# Designing a minibinder against an Azospirillum response regulator

The target is a two-component response regulator from Azospirillum, possibly a single domain of it.

Target sequence: MIIVDDSKLSRMHVRAMVLRNKPDWSVVEAANGDELFSTLRDTPVDVAIIDYNMPGDNGVDTAAKLRRSHPGIHIAIITANAQDAVVSGIRAVGAAFMPKPLEEAQVVRFLNSTALPPRRPSPAPQG

Starting binder sequence: SNSFEKYEGEIATPEQALELYIKLVELEAARKIVKKHPELKDEYERVAKALKRTVKKADKNDGEIPLETALRLVEAYRRVKRKIRAVQ

This is the structural model for those sequences.
């Protein structure tokens, strides 16, 4: 799996939750979208947890690109921004929504869901 | 008085640095409550900005935070968090 977040401390937090619940999983990290796609050239990844707030492309934009190149990947997006437009964008790329402060139970629910087909991308709801 | 000066040159542990990050995230999530209570705004913004600057510097410095800075921020966080809880 890969964690995509520009904050090292944020990646430490997510990594600790993942490894506590999936100790046999391989966890790699990227600081942004460019590092994500550079890593994917050499490393097969089937699960991604992406922070929404990053310099350059945000987490939804990054997830949209990732969905196009890796249609079977499981994606979750972490954000402190739970506005309807942001949540709708997350759903539109077929990603799980995980609000900050991050709860371990939400991470575990996402990790367990990767035994099923990924969420289908859906159009954003009309306001 | 500078009650934390005795920790000069010491570095927070990785666990202590992570606790500051978690406190920042919790404090940012409280912004909606603070908007409803303007008497909290100045202290909230001061502490939230100081936490955010410190976490950002740590991310550039391999997660390292001066222990004196970490202890000062924990105390400032406790004070503002107590006031936020009091208006909930």

All structures and outcomes here are computational predictions that have not been tested by experiment.

## Round 1: Leu18Glu/Asp59His

Binder Leu18, in helix 2, rests against target His13. Asp59, in helix 3, hydrogen-bonds to target Ser7 and the backbone of Lys8 and Leu9. Replacing both is predicted to be strongly deleterious. No reliable binding pose emerges, and the effects of the two changes cannot be separated.

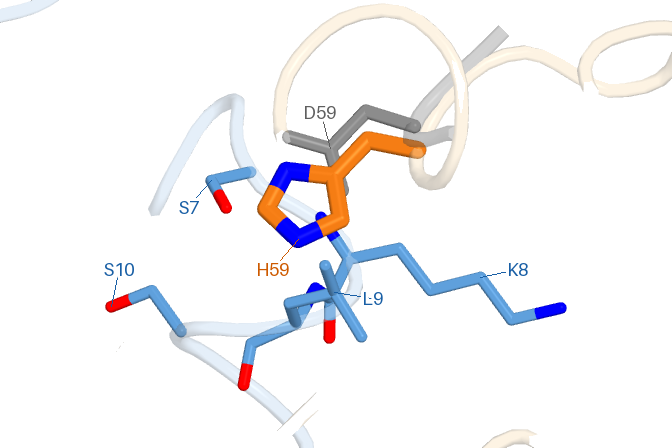
Asp59His overlaid on the earlier pose near target Ser7 to Ser10, with the old side chain gray, the new one orange and target residues blue. In every panel, a dashed line is a polar contact in that particular model; some don't hold up in repeat predictions, and the text doesn't count them.

## Round 2: Leu18Ala

Leu18, the neighbor of target His13, now changes alone, to alanine. Predicted binding is reduced. The variant's placement is uncertain, but a methyl group is probably too short to cover the histidine ring.

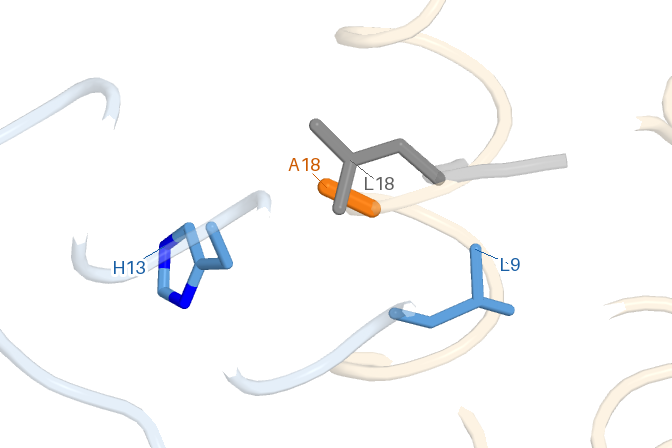
Leu18Ala beside target Leu9 and His13.

## Round 3: Asp59Tyr

Tyrosine replaces the aspartate that hydrogen-bonds to target Ser7, Lys8 and Leu9. The change is predicted to destabilize the complex severely, leaving no dependable pose. Lys8 and Leu9 begin a target helix, where exposed backbone NH groups likely suit a compact carboxylate much better than an aromatic ring.

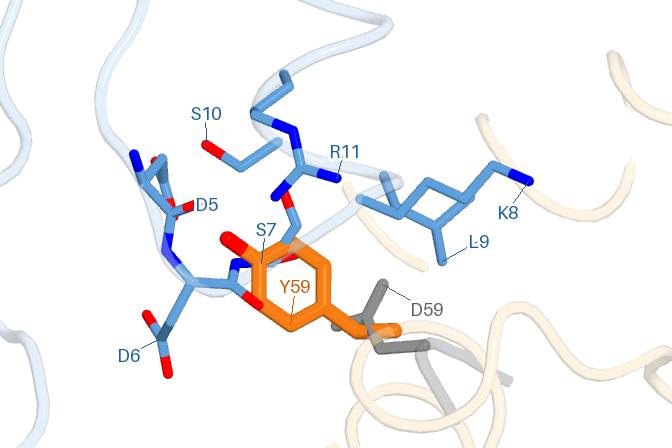
Asp59Tyr overlaid on the earlier pose, with target Asp5 to Arg11.

## Round 4: Glu26Asp/Ala29Thr

In binder helix 2, Glu26 grazes target Pro101 and Ala29 lies against it. Changing both is predicted to be neutral, so the starting design remains the running best.

Thr29 still meets Pro101, while Asp26 has no lasting contact. Elsewhere, Leu18 gains target Met12, Glu28 gains Pro101, Val25 trades target Lys100 and Pro101 for His13, and Tyr21 loses its hydrogen bond to target Ser10. These gains and losses may cancel.

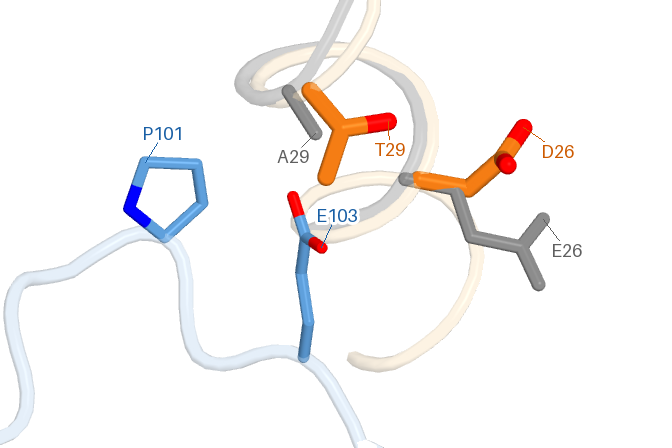
Glu26Asp/Ala29Thr near target Pro101 and Glu103, with the old binder overlaid on the new pose.

## Round 5: Val25Tyr

Val25, which sits in helix 2 against target Lys100 and Pro101, becomes tyrosine. The variant underperforms in silico and cannot be placed with confidence. The large ring may not fit the space that valine occupies.

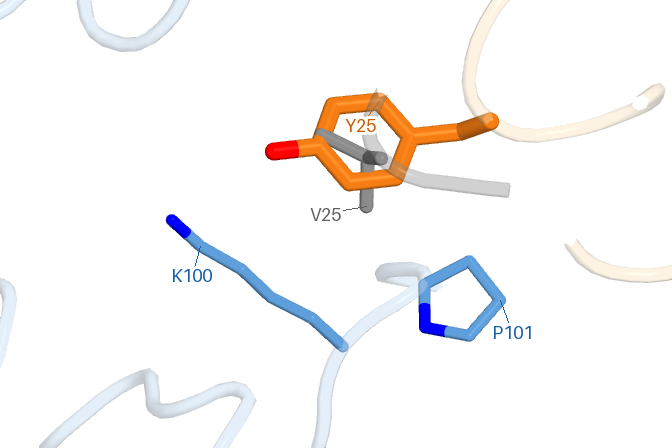
Val25Tyr beside target Lys100 and Pro101.

## Round 6: Tyr21Met/Asp62Glu

Tyr21, in helix 2, contacts target Leu9, Ser10 and His13 and hydrogen-bonds to Ser10. Binder loop residue Asp62 forms a salt bridge and a backbone hydrogen bond with target Lys8. With both replaced, predicted binding is greatly reduced and the pose is unresolved. Losing the ring, lengthening the acidic side chain, or both could be responsible.

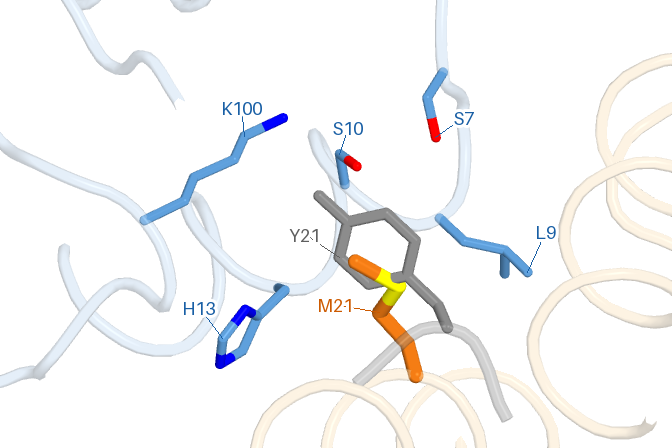
Tyr21Met among target Ser7, Leu9, Ser10, His13 and Lys100.

## Round 7: Gly63Leu

Gly63, in the loop after helix 3, only brushes target Lys8. Leucine here is predicted to be beneficial, and the variant becomes the running best.

Leu63 lies against target Lys8, Leu9 and Met12, while binder Asp59 shifts its packing from Lys8 to Leu9. Leucine, methionine and the aliphatic part of lysine offer a nonpolar patch, and burying it probably accounts for the gain.

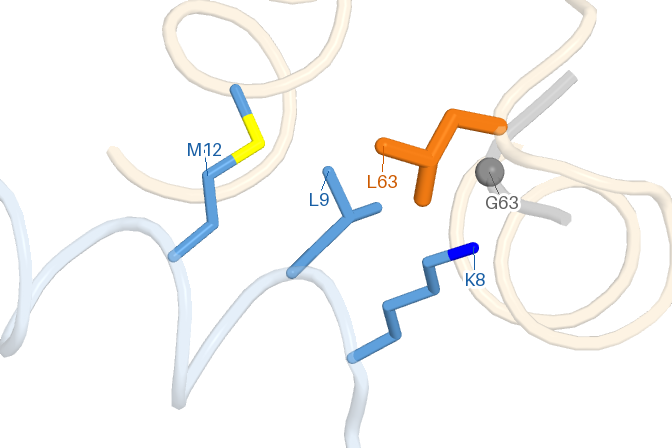
Gly63Leu with target Lys8, Leu9 and Met12.

## Round 8: Ile22Tyr/Ala29Met

Two helix 2 residues grow: Ile22, which touches target His13, and Ala29, which touches target Pro101. Together the changes are predicted to be highly deleterious.

Both contacts survive, and Met29 also reaches target Glu103. Binder Val25 moves from Pro101 to His13, Glu28 meets Pro101, and Val55 meets target Leu9. These contacts do not explain the loss, and neither change can be singled out.

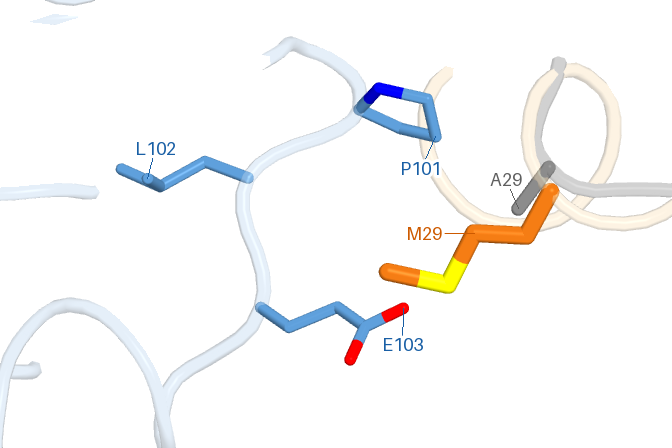
Ala29Met near target Pro101, Leu102 and Glu103, with the old binder overlaid on the new pose.

## Round 9: Tyr21Trp

Tryptophan replaces the tyrosine lying across target Leu9, Ser10 and His13. In silico, this variant underperforms the running best by a wide margin. Trp21 touches the same residues without the hydrogen bond to Ser10, and its fused rings may be too bulky for the site.

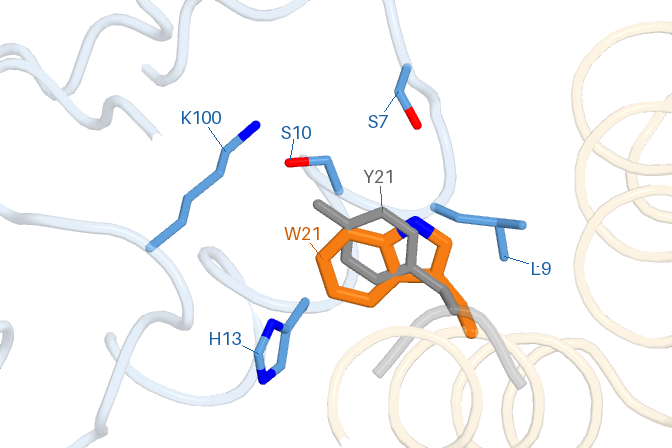
Tyr21Trp among target Ser7, Leu9, Ser10, His13 and Lys100.

## Round 10: Tyr21His

The same tyrosine, with its hydrogen bond to target Ser10, now becomes histidine. Predicted binding is improved, and His21 joins Leu63 in the running best.

Like tryptophan, histidine keeps the contacts with target Leu9, Ser10 and His13 and lacks the hydrogen bond. That bond therefore appears dispensable, and the opposite outcomes suggest that a smaller ring fits better.

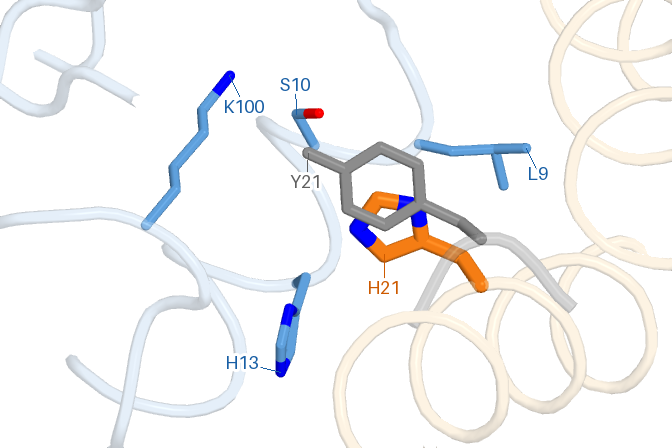
Tyr21His with target Leu9, Ser10, His13 and Lys100.

## Round 11: Asp59Gln

Asp59, hydrogen-bonded to target Ser7 and the backbone of Lys8 and Leu9, becomes glutamine. The change is predicted to destabilize the complex greatly.

Gln59 retains the bonds to Ser7 and Leu9 but loses the one to Lys8. A longer, neutral amide probably matches the start of the target helix less well, since this end of a helix carries partial positive charge.

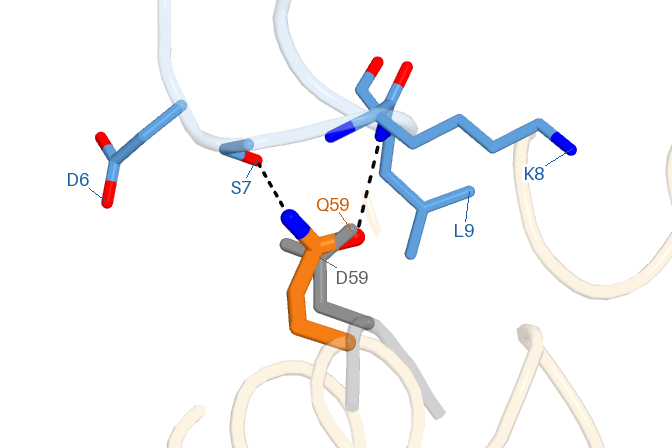
Asp59Gln beside target Asp6, Ser7, Lys8 and Leu9.

## Round 12: Leu63Ile

Leu63, which covers target Lys8, Leu9 and Met12, is exchanged for its isomer. Predicted binding is reduced. Ile63 keeps Lys8 and Leu9 but misses Met12, suggesting that branching closer to the backbone leaves part of the patch uncovered.

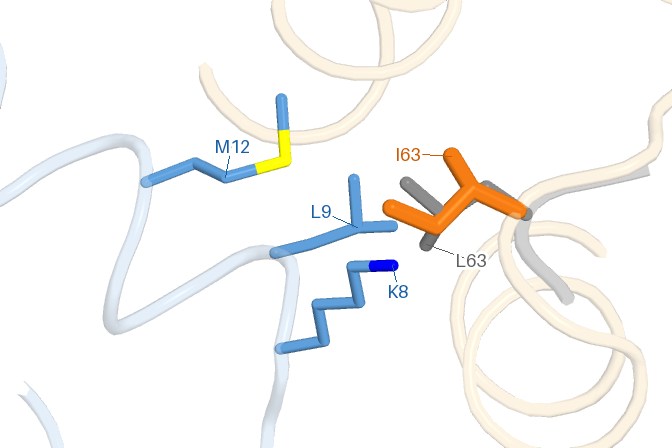
Leu63Ile with target Lys8, Leu9 and Met12.

## Round 13: Val55Phe

In the running best, Val55 of helix 3 touches target Leu9. Phenylalanine at this position is predicted to be strongly deleterious. No trustworthy pose results, perhaps because the ring crowds Leu9 and holds the proteins apart.

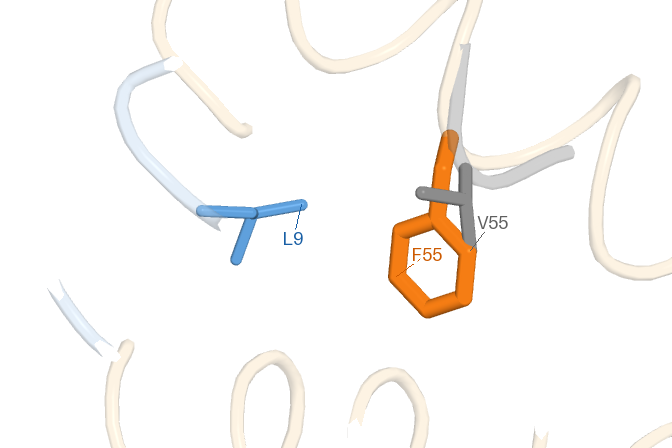
Val55Phe beside target Leu9.

## Round 14: Pro14Phe

Pro14, early in helix 2 and in marginal contact with target Met12, becomes phenylalanine. Predicted binding is sharply reduced. Phe14 makes equally little contact, so the interface offers no explanation. Proline often favors the start of a helix, and its loss might disturb the binder's own fold.

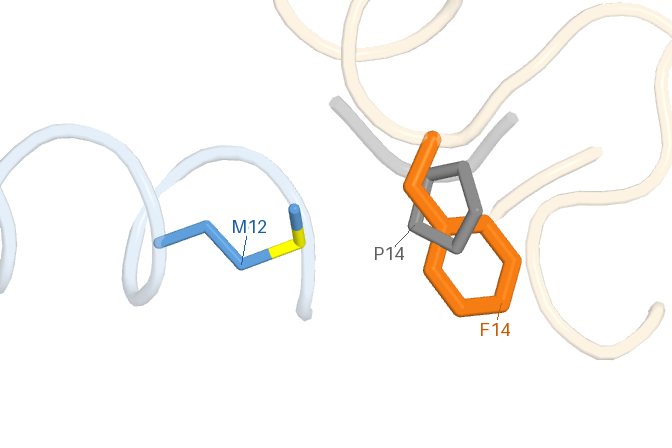
Pro14Phe near target Met12.

## Round 15: Ile22His/Asp59Tyr

Histidine replaces Ile22 next to target His13, and tyrosine replaces Asp59 next to target Ser7, Lys8 and Leu9. The variant heavily underperforms in silico and has no well-defined pose. Asp59Tyr alone is very damaging in round 3 and may suffice here, leaving the effect of His22 unknown.

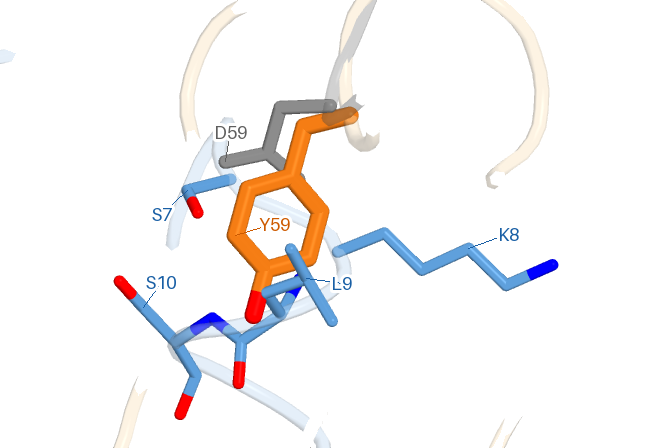
Asp59Tyr overlaid on the earlier pose, with target Ser7 to Ser10.

## Round 16: Ile22Arg

Ile22, resting on target His13, changes alone to arginine. This is predicted to destabilize the complex substantially. Arg22 still touches His13 but brings its positive charge close to target Arg20, making repulsion a likely cause.

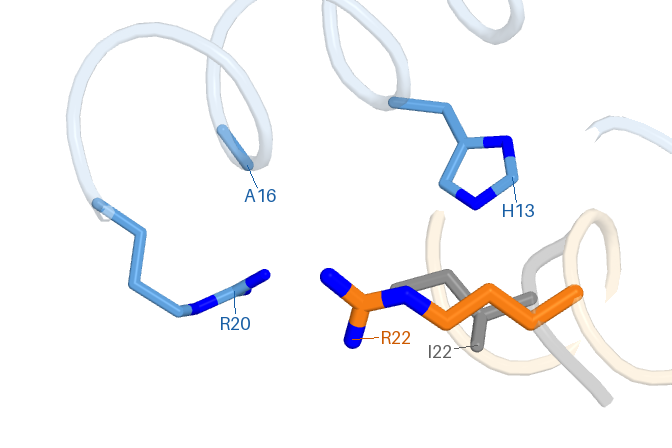
Ile22Arg with target His13, Ala16 and Arg20.

## Round 17: Val55Arg

Arginine takes the place of Val55 against target Leu9. Predicted binding is greatly reduced. Arg55 only skims target Ser7, Leu9 and Ser10, and binder Asp59 loses its packing against Leu9. Together with the phenylalanine result, this suggests that the position needs a small nonpolar residue.

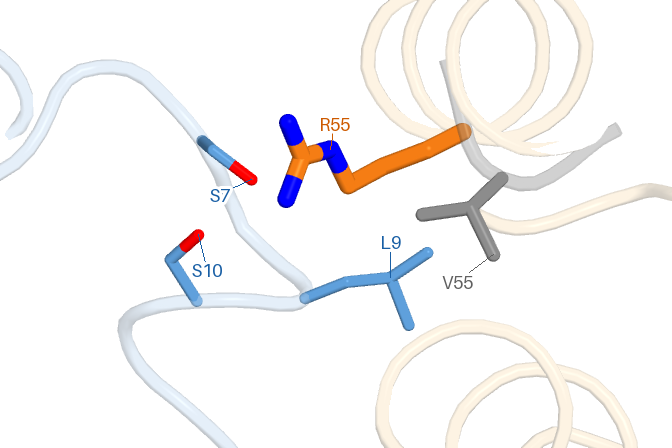
Val55Arg near target Ser7, Leu9 and Ser10.

## Round 18: Ala29Ile/Glu45Leu

Ala29 contacts target Pro101, whereas Glu45, in helix 3, has no persistent target contact. The paired change is predicted to stabilize the complex, and both residues enter the running best.

Ile29 spans target Pro101 and Glu103, while Leu45 stays out of steady contact. The added packing may help, but Met29 reaches the same residues in the much poorer variant of round 8. Leu45 could also act through the binder's helix, so neither change can take the credit alone.

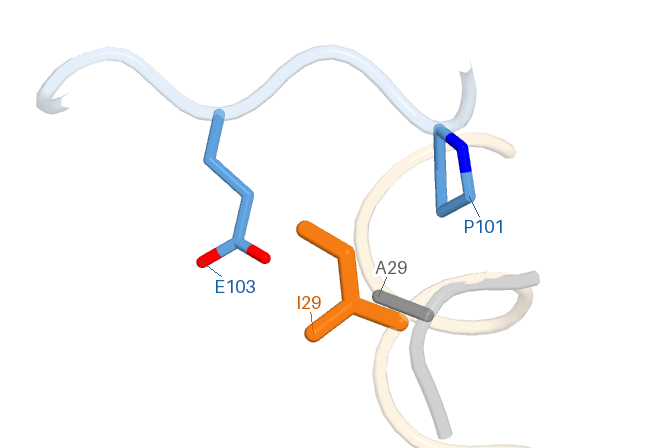
Ala29Ile beside target Pro101 and Glu103.

## The final design and what the target favors

The best design overall carries Tyr21His/Ala29Ile/Glu45Leu/Gly63Leu. It far outperforms the starting design in silico, and its interface is predicted with confidence.

Final sequence: SNSFEKYEGEIATPEQALELHIKLVELEIARKIVKKHPELKDEYLRVAKALKRTVKKADKNDLEIPLETALRLVEAYRRVKRKIRAVQ

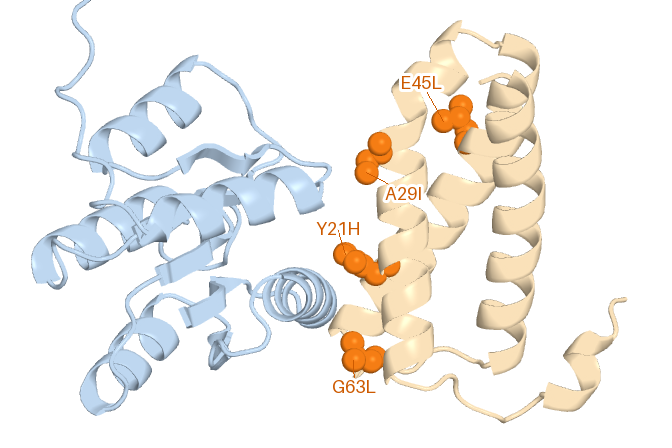
The whole final complex, with the target pale blue, the binder pale orange and side chains that differ from the start as orange spheres.

The predictions favor a binder that grips the target helix running from Lys8 through His13. At the start of that helix, they favor aspartate at binder position 59, hydrogen-bonded to target Ser7 and the adjoining backbone. Even glutamine is a poor substitute. Nearby, leucine at position 63 covers target Lys8, Leu9 and Met12 more fully than glycine or isoleucine.

Along binder helix 2, the predictions favor a compact histidine ring at position 21, with aliphatic Leu18, Ile22 and Val25 around target His13. Binder Glu28 and Ile29 extend the interface to the target loop at Pro101, although isoleucine is supported only in combination with Leu45.

The changes to avoid, on these predictions, are bulkier aromatic residues at binder positions 21, 25, 55 and 59, arginine at 22 or 55, alanine at 18, and phenylalanine in place of Pro14. Side chains that match the local shape and charge appear to matter more than simply touching more of the target.